# An antibody Fv against a thiamine-binding protein domain

Our target is a thiamine-binding protein domain-containing protein from the TACK group of archaea, or possibly one domain of it. The site is a mostly helical surface, rich in charged side chains, and the binder is an antibody Fv.

Here is the target: MGIIIEIAVDPIGTGSTSVGDLIKQAVSVIAKRGYKYQVCAMGTVVELPSLRDIGPLLEDIHEELVKRGVKRIVSVVRIDDRRDKNESIEYKVSRVTQ

And here is the starting design: VH: EVQLVQSGAEVKKPGESLKISCKGSGYTSSSGDIGWVRQMPGKGLEWMGIIFHHTGDTRYSPSFQGQVTISADKSITTAYLQWSSLKASDTAMYYCARQSPTFYLDYWGQGTLVTVSS VL: DIVMTQTPLSSPVTLGQPASISCRSSQSLVDELGFNNLSWLQQRPGQPPRLLIYDATVRESGVPDRFSGSGAGTDFTLKISRVEAEDVGVYYCMQDFQYPWTFGGGTKVEIK

Predicted complex (target, then binder):
């Protein structure tokens, strides 16, 4: 059983630090946890074992950004929790590109 | 603001058990994983293992696997390092440290000196 | 396991002069995002270690700007531009690229 999520992280009021650099830091947290992911234009798609993993991952991402001086973060999580079939990022992409 | 406070120094005899503690505070989130580091008298640093706060899972350096037990009580934000039977070679300073979300060690406890002598 | 080799073992330095500490890893510490997964720690006499530098070059908050990290891949350097008395201690590099995480053997900085 697994889920696919899309995380859009929007650091607010960053001043001189580029949003791109901050997004790269957020992706580093995902990568260091060993999750399969794909960076997209509007967010990062991540394969997680369960819904229980969403909260801790977001906490780690936000903590890393706060360390880099971000004082306000807006995150949006879209969850694809499919119980009738196992999905992967590759499977979902293949369905729309054929 | 993150603080790690370790239990006090211990003087023990070989064969005795011991459990030392590391209490955390000041986290802005619950994301702090706790690593343990040994420093033998006059020697360098050795990473012993980690406990992941989300799952309670542990991982040990191969050199310490089966030698110690790492555990935690999340309700009081406390990690533990314990021995079932101390050896004289366990005499060392033991540090706990927070491992950041990308695993560098950014906050350190004050250390717990463990002395094991006959 | 990734072996971290530090040189020199000891670095006696005159006050106000620079010091340079080298750390070499047995394999590259660069990840797929381009980060160099190396940190530098300072341990003053009788004190716990303290983070100085992470991601090879980024100074931790509260660390004086006389400390700088450089290098990439397998070769890294910590520099102290003007050594002060409070900089006496042992400096360690640590890799956080691959489990198990490992430290260099340490470099003692002392005033001569």
């Amino acid at each position: 059983m697994g889920i696919i999520i899309e995380i859009a992280v929007d650091p607010i009021g960053t001043g001189s630090t580029s949003v791109g650099d901050l997004i790269k830091q957020a992706v580093s947290v995902i990568a260091k946890r060993g999750y399969k992911y794909q960076v997209c234009a509007m967010g990062t798609v991540v394969e997680l074992p369960s819904l229980r993993d969403i909260g801790p991952l977001l906490e780690d991402i936000h903590e890393e950004l706060v360390k880099r001086g971000v004082k306000r973060i807006v995150s949006v999580v879209r969850i694809d929790d499919r119980r009738d079939k196992n999905e992967s990022i590759e499977y979902k992409v293949s369905r729309v590109t054929q | 603001e993150v603080q790690l406070v370790q239990s006090g120094a211990e003087v023990k005899k070989p064969g005795e058990s011991l459990k030392i503690s590391c209490k955390g505070s000041g986290y802005t989130s619950s994301s702090g994983d706790i690593g343990w580091v040994r420093q033998m008298p006059g020697k360098g640093l050795e990473w012993m293992g980690i406990i992941f706060h989300h799952t309670g899972d542990t991982r040990y350096s191969p050199s310490f696997q089966g030698q110690v037990t790492i555990s935690a009580d999340k309700s009081i934000t406390t990690a533990y390092l314990q021995w079932s039977s101390l050896k004289a070679s366990d005499t060392a300073m033991y540090y706990c440290a927070r491992q950041s979300p990308t695993f560098y060690l950014d906050y350190w406890g004050q250390g717990t000196l463990v002395t094991v002598s006959s | 396991d990734i072996v971290m080799t530090q040189t020199p073992l000891s670095s006696p330095v005159t006050l106000g002069q620079p010091a340079s500490i080298s750390c070499r890893s047995s394999q590259s510490l660069v990840d797929e995002l381009g980060f160099n997964n190396l940190s530098w720690l300072q341990q003053r006499p009788g004190q716990p270690p303290r983070l100085l530098i992470y991601d090879a070059t980024v100074r931790e908050s509260g660390v004086p700007d006389r400390f700088s990290g450089s290098g990439a891949g397998t070769d890294f350097t910590l520099k102290i531009s003007r050594v002060e008395a409070e900089d006496v201690g042992v400096y360690y590099c640590m890799q956080d690229f691959q489990y198990p995480w490992t430290f260099g053997g340490g470099t003692k900085v002392e005033i001569k």

Every structure and every verdict on binding here comes from computation, with no experiment behind it.

Binder residues carry H: or L: for the heavy or light chain, and target residues have no prefix. Numbering runs sequentially along each chain, following no antibody scheme. At each step, a script makes one or more swaps in the best design so far, which we call the template.

## CDR-H3 and the target's helices

Step 1 is H:P101→Y. This CDR-H3 proline rests against V29 and D60, and its backbone hydrogen-bonds to R33. Engineered into the template, the swap is predicted to loosen binding greatly. The complex can no longer be placed reliably, so we have no new contacts to read. Perhaps tyrosine is too large, or the loop needs proline's rigidity.

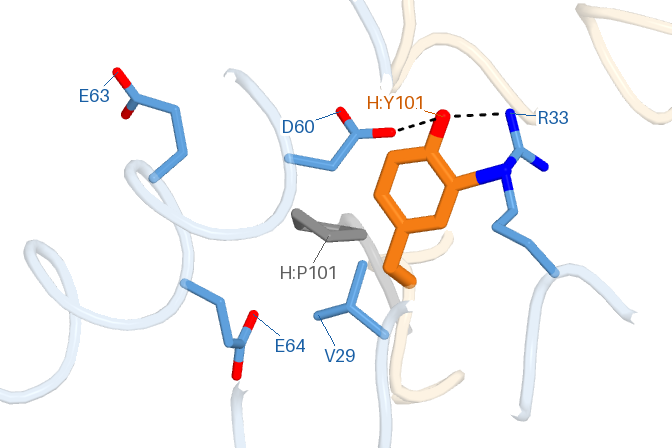
H:P101→Y with V29, R33, D60, E63 and E64, showing the old side chain in gray, the new one in orange and target residues in blue. Dashes in these pictures mark polar contacts in a single prediction; the text follows the consensus of the predictions, so the two can differ.

Step 2, H:Y104→D, replaces a CDR-H3 tyrosine that lies against K67. Our calculations indicate that it disfavors complex formation. The aspartate forms a salt bridge with K67, while H:T102 leaves S28, V29 and K32 for E64. A new charge pair apparently does not repay the loss of the ring and the neighboring packing.

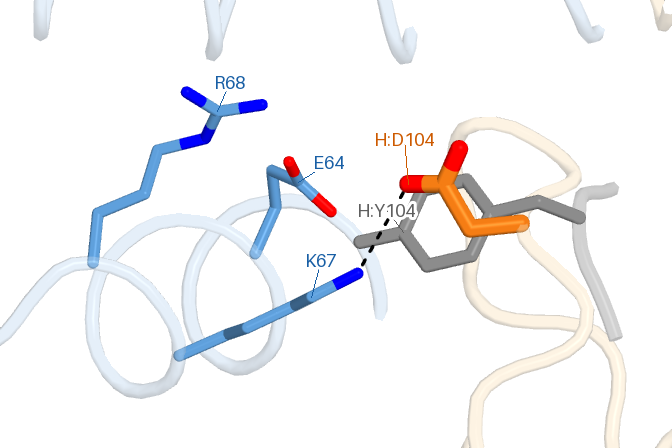
H:Y104→D beside E64, K67 and R68.

Step 3 is H:D57→A/H:F103→G. The CDR-H2 aspartate has no lasting contact with the target, while the CDR-H3 phenylalanine leans on K32 and R33. With both swaps, predicted binding deteriorates sharply versus the template. Neither new residue engages, and packing is lost between H:T102 and K32 and between L:Y54 and K67. The missing ring is the likelier cause, though we cannot separate the two.

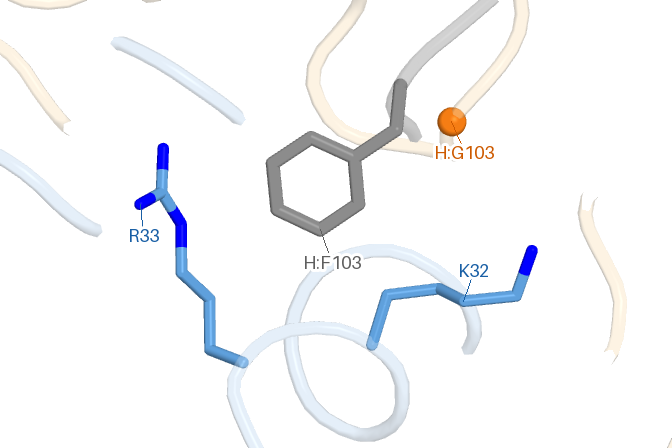
H:F103→G beside K32 and R33.

## CDR-L3 and the heavy-chain loops

Step 4, L:D96→L, changes a CDR-L3 aspartate that holds K32 through a salt bridge and a backbone hydrogen bond. It yields a binder expected to grip more firmly, and this becomes the template. The leucine only grazes K32. H:T102 gives up packing against K32 to nestle against E64 and hydrogen-bond to it, and L:E32 loses its hydrogen bond to Y37. These contacts do not readily explain the gain. One possibility is that stripping water from the aspartate costs more than its salt bridge returns.

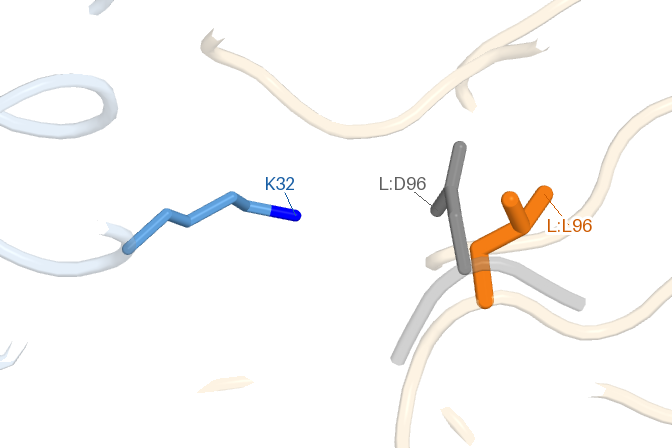
L:D96→L beside K32.

Step 5 is H:S100→Y/H:P101→H, in CDR-H3. The serine just brushes E64, and the proline now sits against V29, D60 and E64. If these swaps are made, binding is predicted to be much poorer. No trustworthy arrangement of the complex emerges. Two larger rings may crowd the loop, although either alone could be responsible.

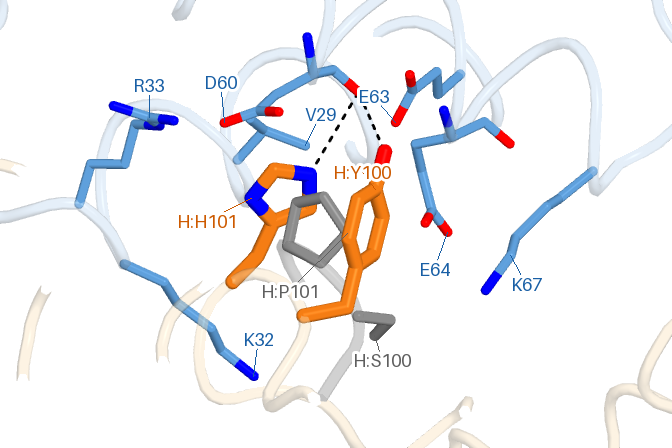
H:S100→Y/H:P101→H among V29, K32, R33, D60, E63, E64 and K67.

Step 6 is H:H53→R/H:F103→G. The CDR-H2 histidine makes no regular contact at this stage, and the phenylalanine lies along K32. The computed consequence is greatly weakened binding. Neither arginine nor glycine finds a steady partner. The swap shared with step 3 again casts suspicion on glycine, which removes a packing surface and may make the loop floppier.

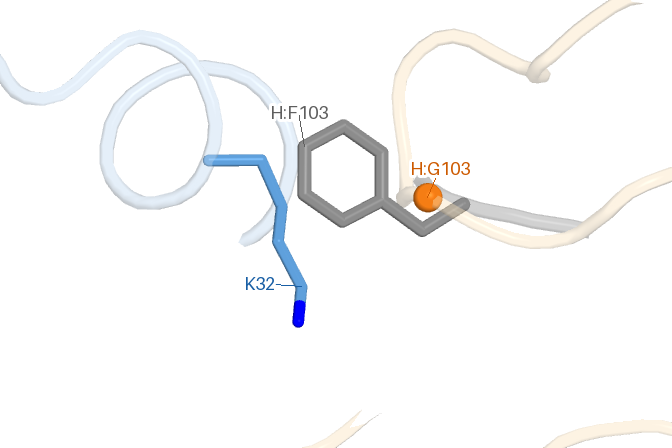
H:F103→G beside K32.

Step 7 is H:T28→H/H:P101→Y. The CDR-H1 threonine skims E63, while the proline meets V29, D60 and E64. Built into the template, the pair loosens modelled binding severely. The binder's position becomes uncertain, as it does with the tyrosine alone, so we learn little about the histidine.

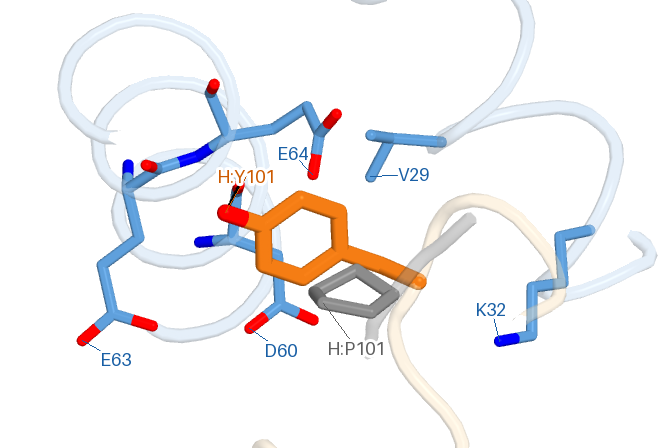
H:P101→Y among V29, K32, D60, E63 and E64.

Step 8, H:S30→F/H:S31→F, replaces two CDR-H1 serines that hydrogen-bond to E59 and D60, respectively. Our calculations indicate that the pair favors complex formation, and both swaps enter the template. H:F30 settles against E59 and E63, H:F31 finds no stable contact, and H:H53 gains a hydrogen bond to D60. Glutamate has a nonpolar stretch behind its charge, which a ring can cover. That makes H:F30 a plausible contributor, but neither swap is tested alone.

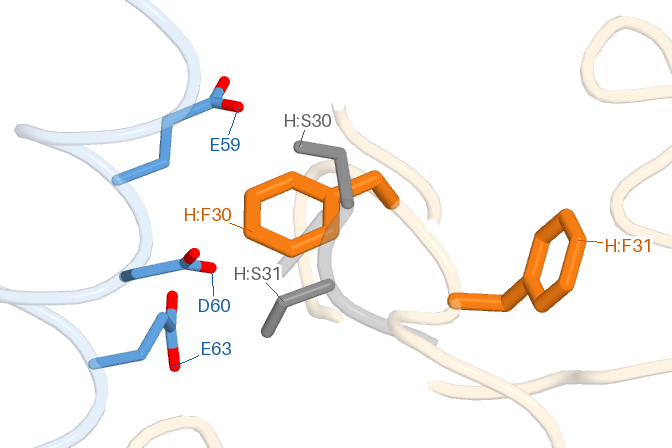
H:S30→F/H:S31→F beside E59, D60 and E63.

## Around the target's lysines

Step 9 is H:Y104→P. In this template, the tyrosine hydrogen-bonds to E64 as well as lying against K67. With proline there, computed binding deteriorates steeply. The new residue does not hold the target, and H:F103 shifts from K32 to E64, while H:H53 gains packing with D60 and H:P101 with R33. Proline lacks tyrosine's reach and restricts the backbone, so it may also reshape the loop.

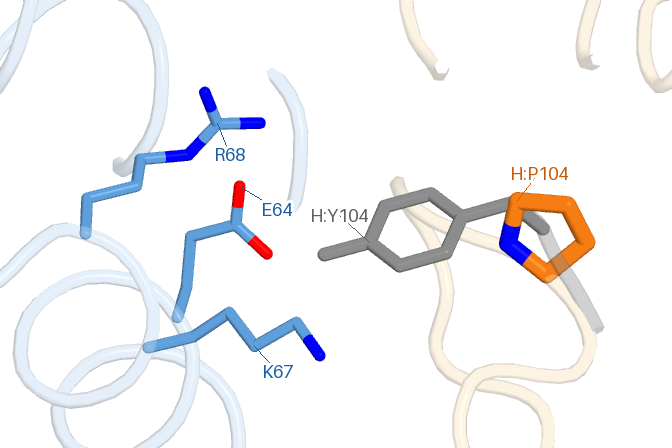
H:Y104→P beside E64, K67 and R68.

Step 10, L:N37→Y, changes a CDR-L1 asparagine that hydrogen-bonds to K32. It yields a binder predicted to grip far less firmly than the template. The tyrosine presses against K32 without that bond, and H:H53 loses its hydrogen bond to D60. This spot seems to suit a small polar group better than a bulky ring.

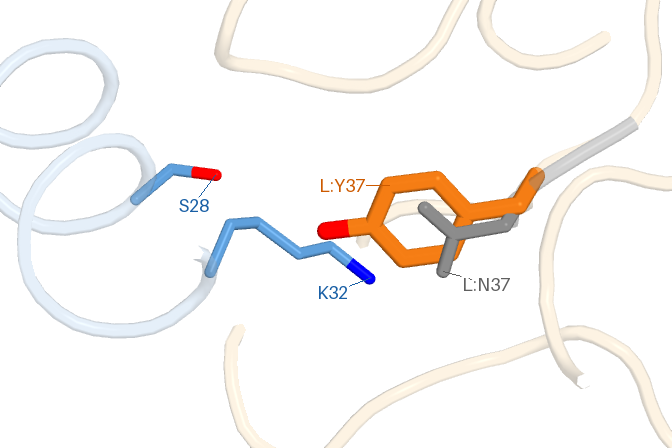
L:N37→Y beside S28 and K32.

Step 11, H:D106→N, neutralizes a CDR-H3 aspartate that forms a salt bridge with K67. If this swap is made, binding is expected to be comparable, so the template stays. The asparagine hardly reaches K67, but H:R98 no longer has its positive charge close to that lysine. L:Y54 also gains packing with K67, and H:P101 with E63. These changes may offset the lost bridge.

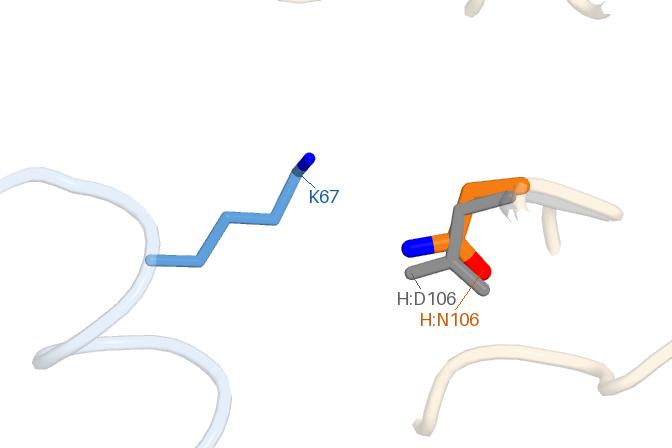
H:D106→N beside K67.

Step 12 is H:H53→E/L:E32→M. The histidine now hydrogen-bonds to R33 and D60, and the CDR-L1 glutamate has regained its bond to Y37. The predicted consequence is weakened binding. Neither replacement keeps a contact. H:F30 also comes off E59, and L:D31 loses a salt bridge it has formed with K32, though H:R98 moves clear of K67. Glutamate near D60 may be repelled, and methionine is a poor hydrogen-bond partner, so either swap could matter.

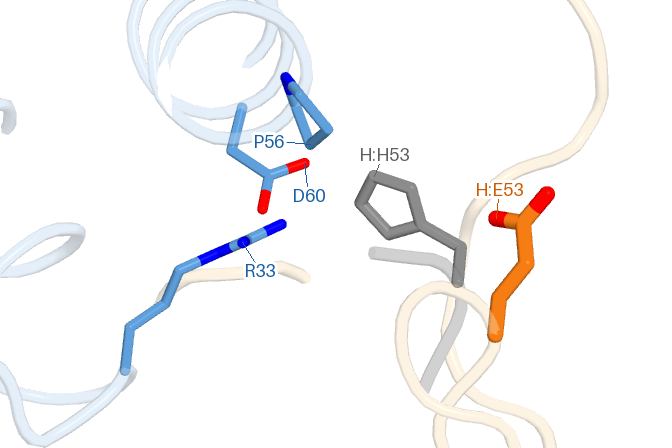
H:H53→E beside R33, P56 and D60.

Step 13 is H:T28→K/H:Y104→E. The threonine lightly touches E63, while the tyrosine engages E64 and K67. Introduced into the template, the swaps are predicted to loosen binding greatly. Both new residues are disengaged, and three links go: H:F30 to E59, H:H53 to D60 and H:T102 to S28. Others appear, from H:H54 to D60, H:D106 to K67 and L:Y54 to R68, but seem not to compensate. Losing the tyrosine is a reasonable explanation, given steps 2 and 9.

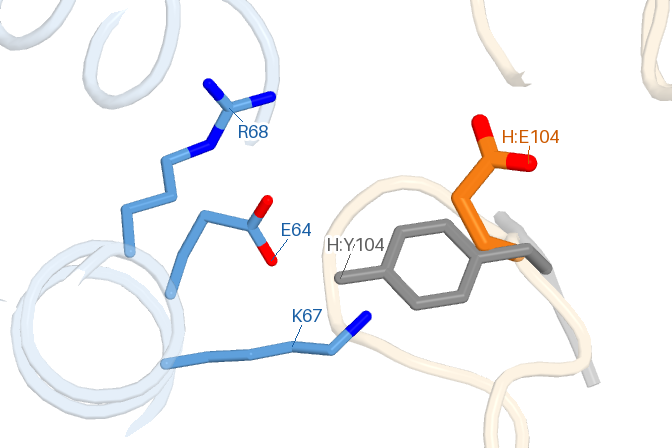
H:Y104→E beside E64, K67 and R68.

Step 14, H:D106→Q/L:N37→Y, alters both the aspartate paired with K67 and the asparagine bonded to K32. Our calculations indicate that it strongly disfavors complex formation. The glutamine only skims K67, and H:R98 is no longer close to that lysine. The tyrosine lies against K32 and hydrogen-bonds to S28, while L:D31 loses its bridge to K32. Step 10 suggests that the tyrosine is enough to account for the drop.

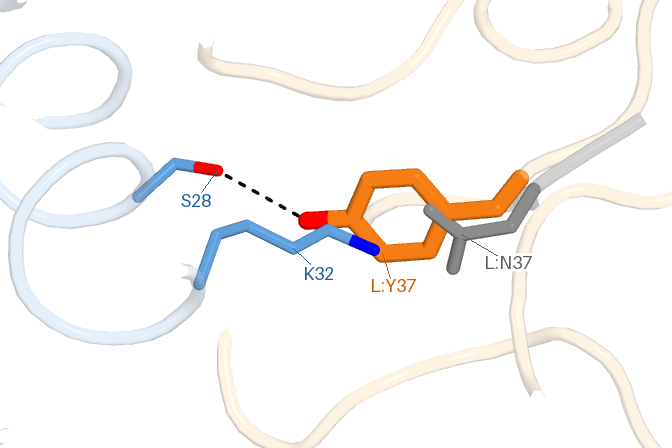
L:N37→Y beside S28 and K32.

## The central loops and their flanks

Step 15 is H:H54→T/H:P101→Y. This CDR-H2 histidine hydrogen-bonds to R33 and rests against both it and P56, while the proline covers V29 and D60. With this pair, modelled binding falls far below the template's. There is no dependable structure to inspect, as in every step that puts a larger ring in place of H:P101. The threonine's own effect remains unknown.

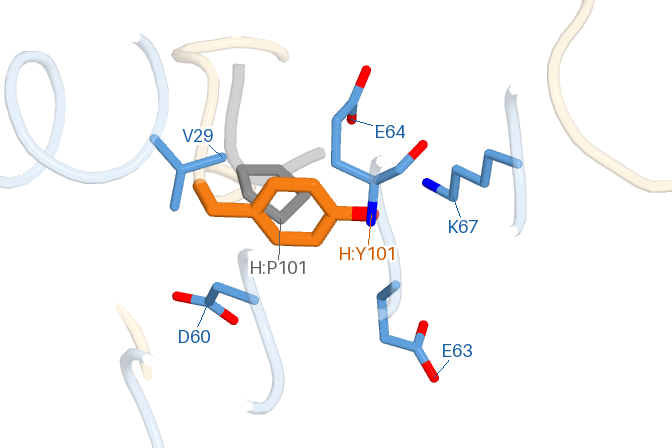
H:P101→Y among V29, D60, E63, E64 and K67.

Step 16 is H:S29→R/L:D31→E. The CDR-H1 serine grazes E59, and the CDR-L1 aspartate forms a salt bridge with K32. The pair yields a binder expected to grip less firmly. The arginine merely brushes E59 and E63, and the glutamate keeps the bridge, so the contacts do not explain the decline. Notice that an arginine beside acidic residues need not pair with them.

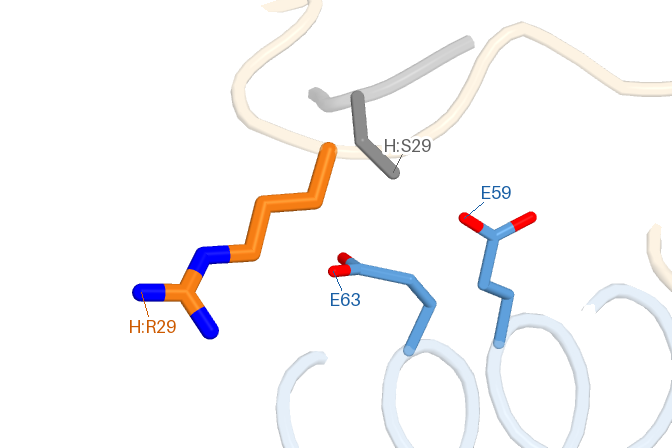
H:S29→R beside E59 and E63.

Step 17 is H:Y104→E/L:E32→M. The tyrosine meets E64 and K67, and the light-chain glutamate hydrogen-bonds to Y37. If both swaps are made, binding is predicted to be far poorer. The complex is too uncertain for us to assign contacts. The result fits a need for the tyrosine, although the methionine may add to the loss.

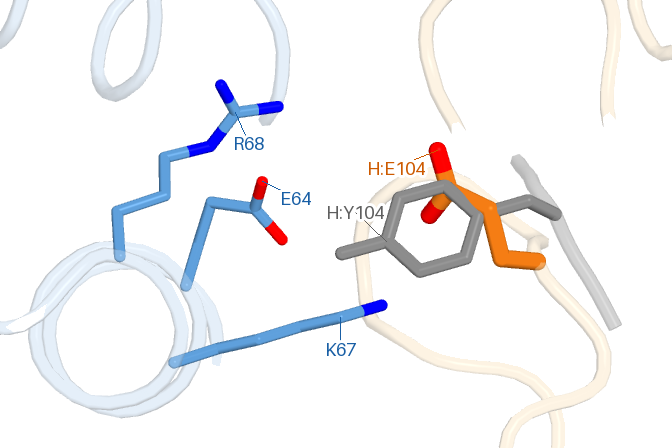
H:Y104→E with E64, K67 and R68.

Step 18, L:L96→D, restores the original aspartate where leucine makes glancing contact with K32. The computed consequence is greatly weakened binding. The aspartate also only grazes K32, without recovering its former salt bridge. H:T102 regains packing with K32, but L:D31 loses its bridge to that lysine and H:F30 leaves E59. Together with step 4, this suggests that a negative charge is costly here, whether or not it pairs with K32.

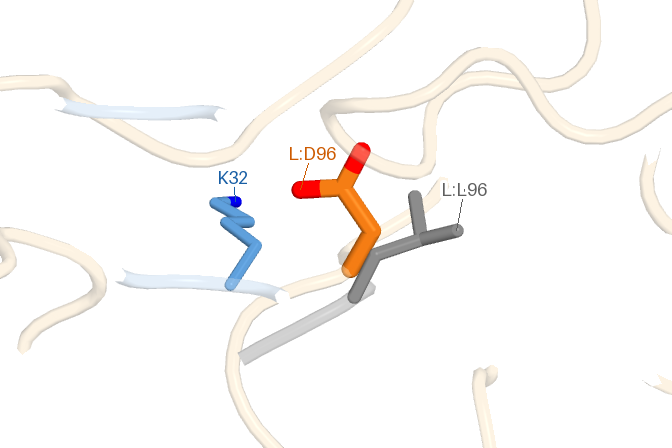
L:L96→D beside K32.

## The interface as a whole

The best design is the template from step 8, carrying H:S30→F/H:S31→F/L:D96→L. It is predicted to bind far better than the start, and its interface is modelled with confidence.

Here is its sequence: VH: EVQLVQSGAEVKKPGESLKISCKGSGYTSFFGDIGWVRQMPGKGLEWMGIIFHHTGDTRYSPSFQGQVTISADKSITTAYLQWSSLKASDTAMYYCARQSPTFYLDYWGQGTLVTVSS VL: DIVMTQTPLSSPVTLGQPASISCRSSQSLVDELGFNNLSWLQQRPGQPPRLLIYDATVRESGVPDRFSGSGAGTDFTLKISRVEAEDVGVYYCMQLFQYPWTFGGGTKVEIK

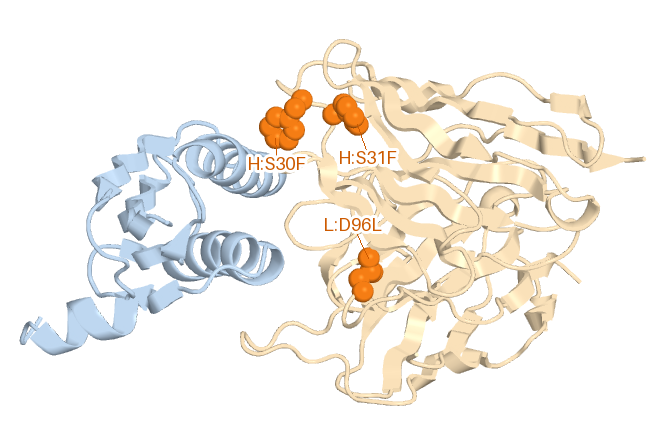
The whole final complex, with the target in pale blue, the binder in pale orange and the side chains that differ from the start as orange spheres.

So what does this target want? In CDR-H3, the predictions favor a compact proline at H:101 against V29 and D60, a tyrosine at H:104 reaching E64 and K67, and probably an aromatic ring at H:103 along K32. Between them, H:T102 meets S28, V29 and E64, though it is never varied. The charge on H:D106 appears negotiable, since asparagine does about as well.

Around K32, the predictions favor a small hydrogen-bonding residue at L:37 and leucine over aspartate at L:96, with L:D31 supplying the salt bridge. Near E59 and E63, they favor phenylalanines at H:30 and H:31, taken as a pair. The hydrogen bonds from H:H53 to R33 and D60, H:H54 to R33 and L:E32 to Y37 look worth keeping, although that evidence comes only from combined swaps.

The predictions argue against bulky rings at H:101 or L:37, glycine at H:103, an acid or proline at H:104, and aspartate at L:96. Charged as this surface is, they often prefer a side chain that fits along the target's lysines and glutamates to one that simply offers the opposite charge.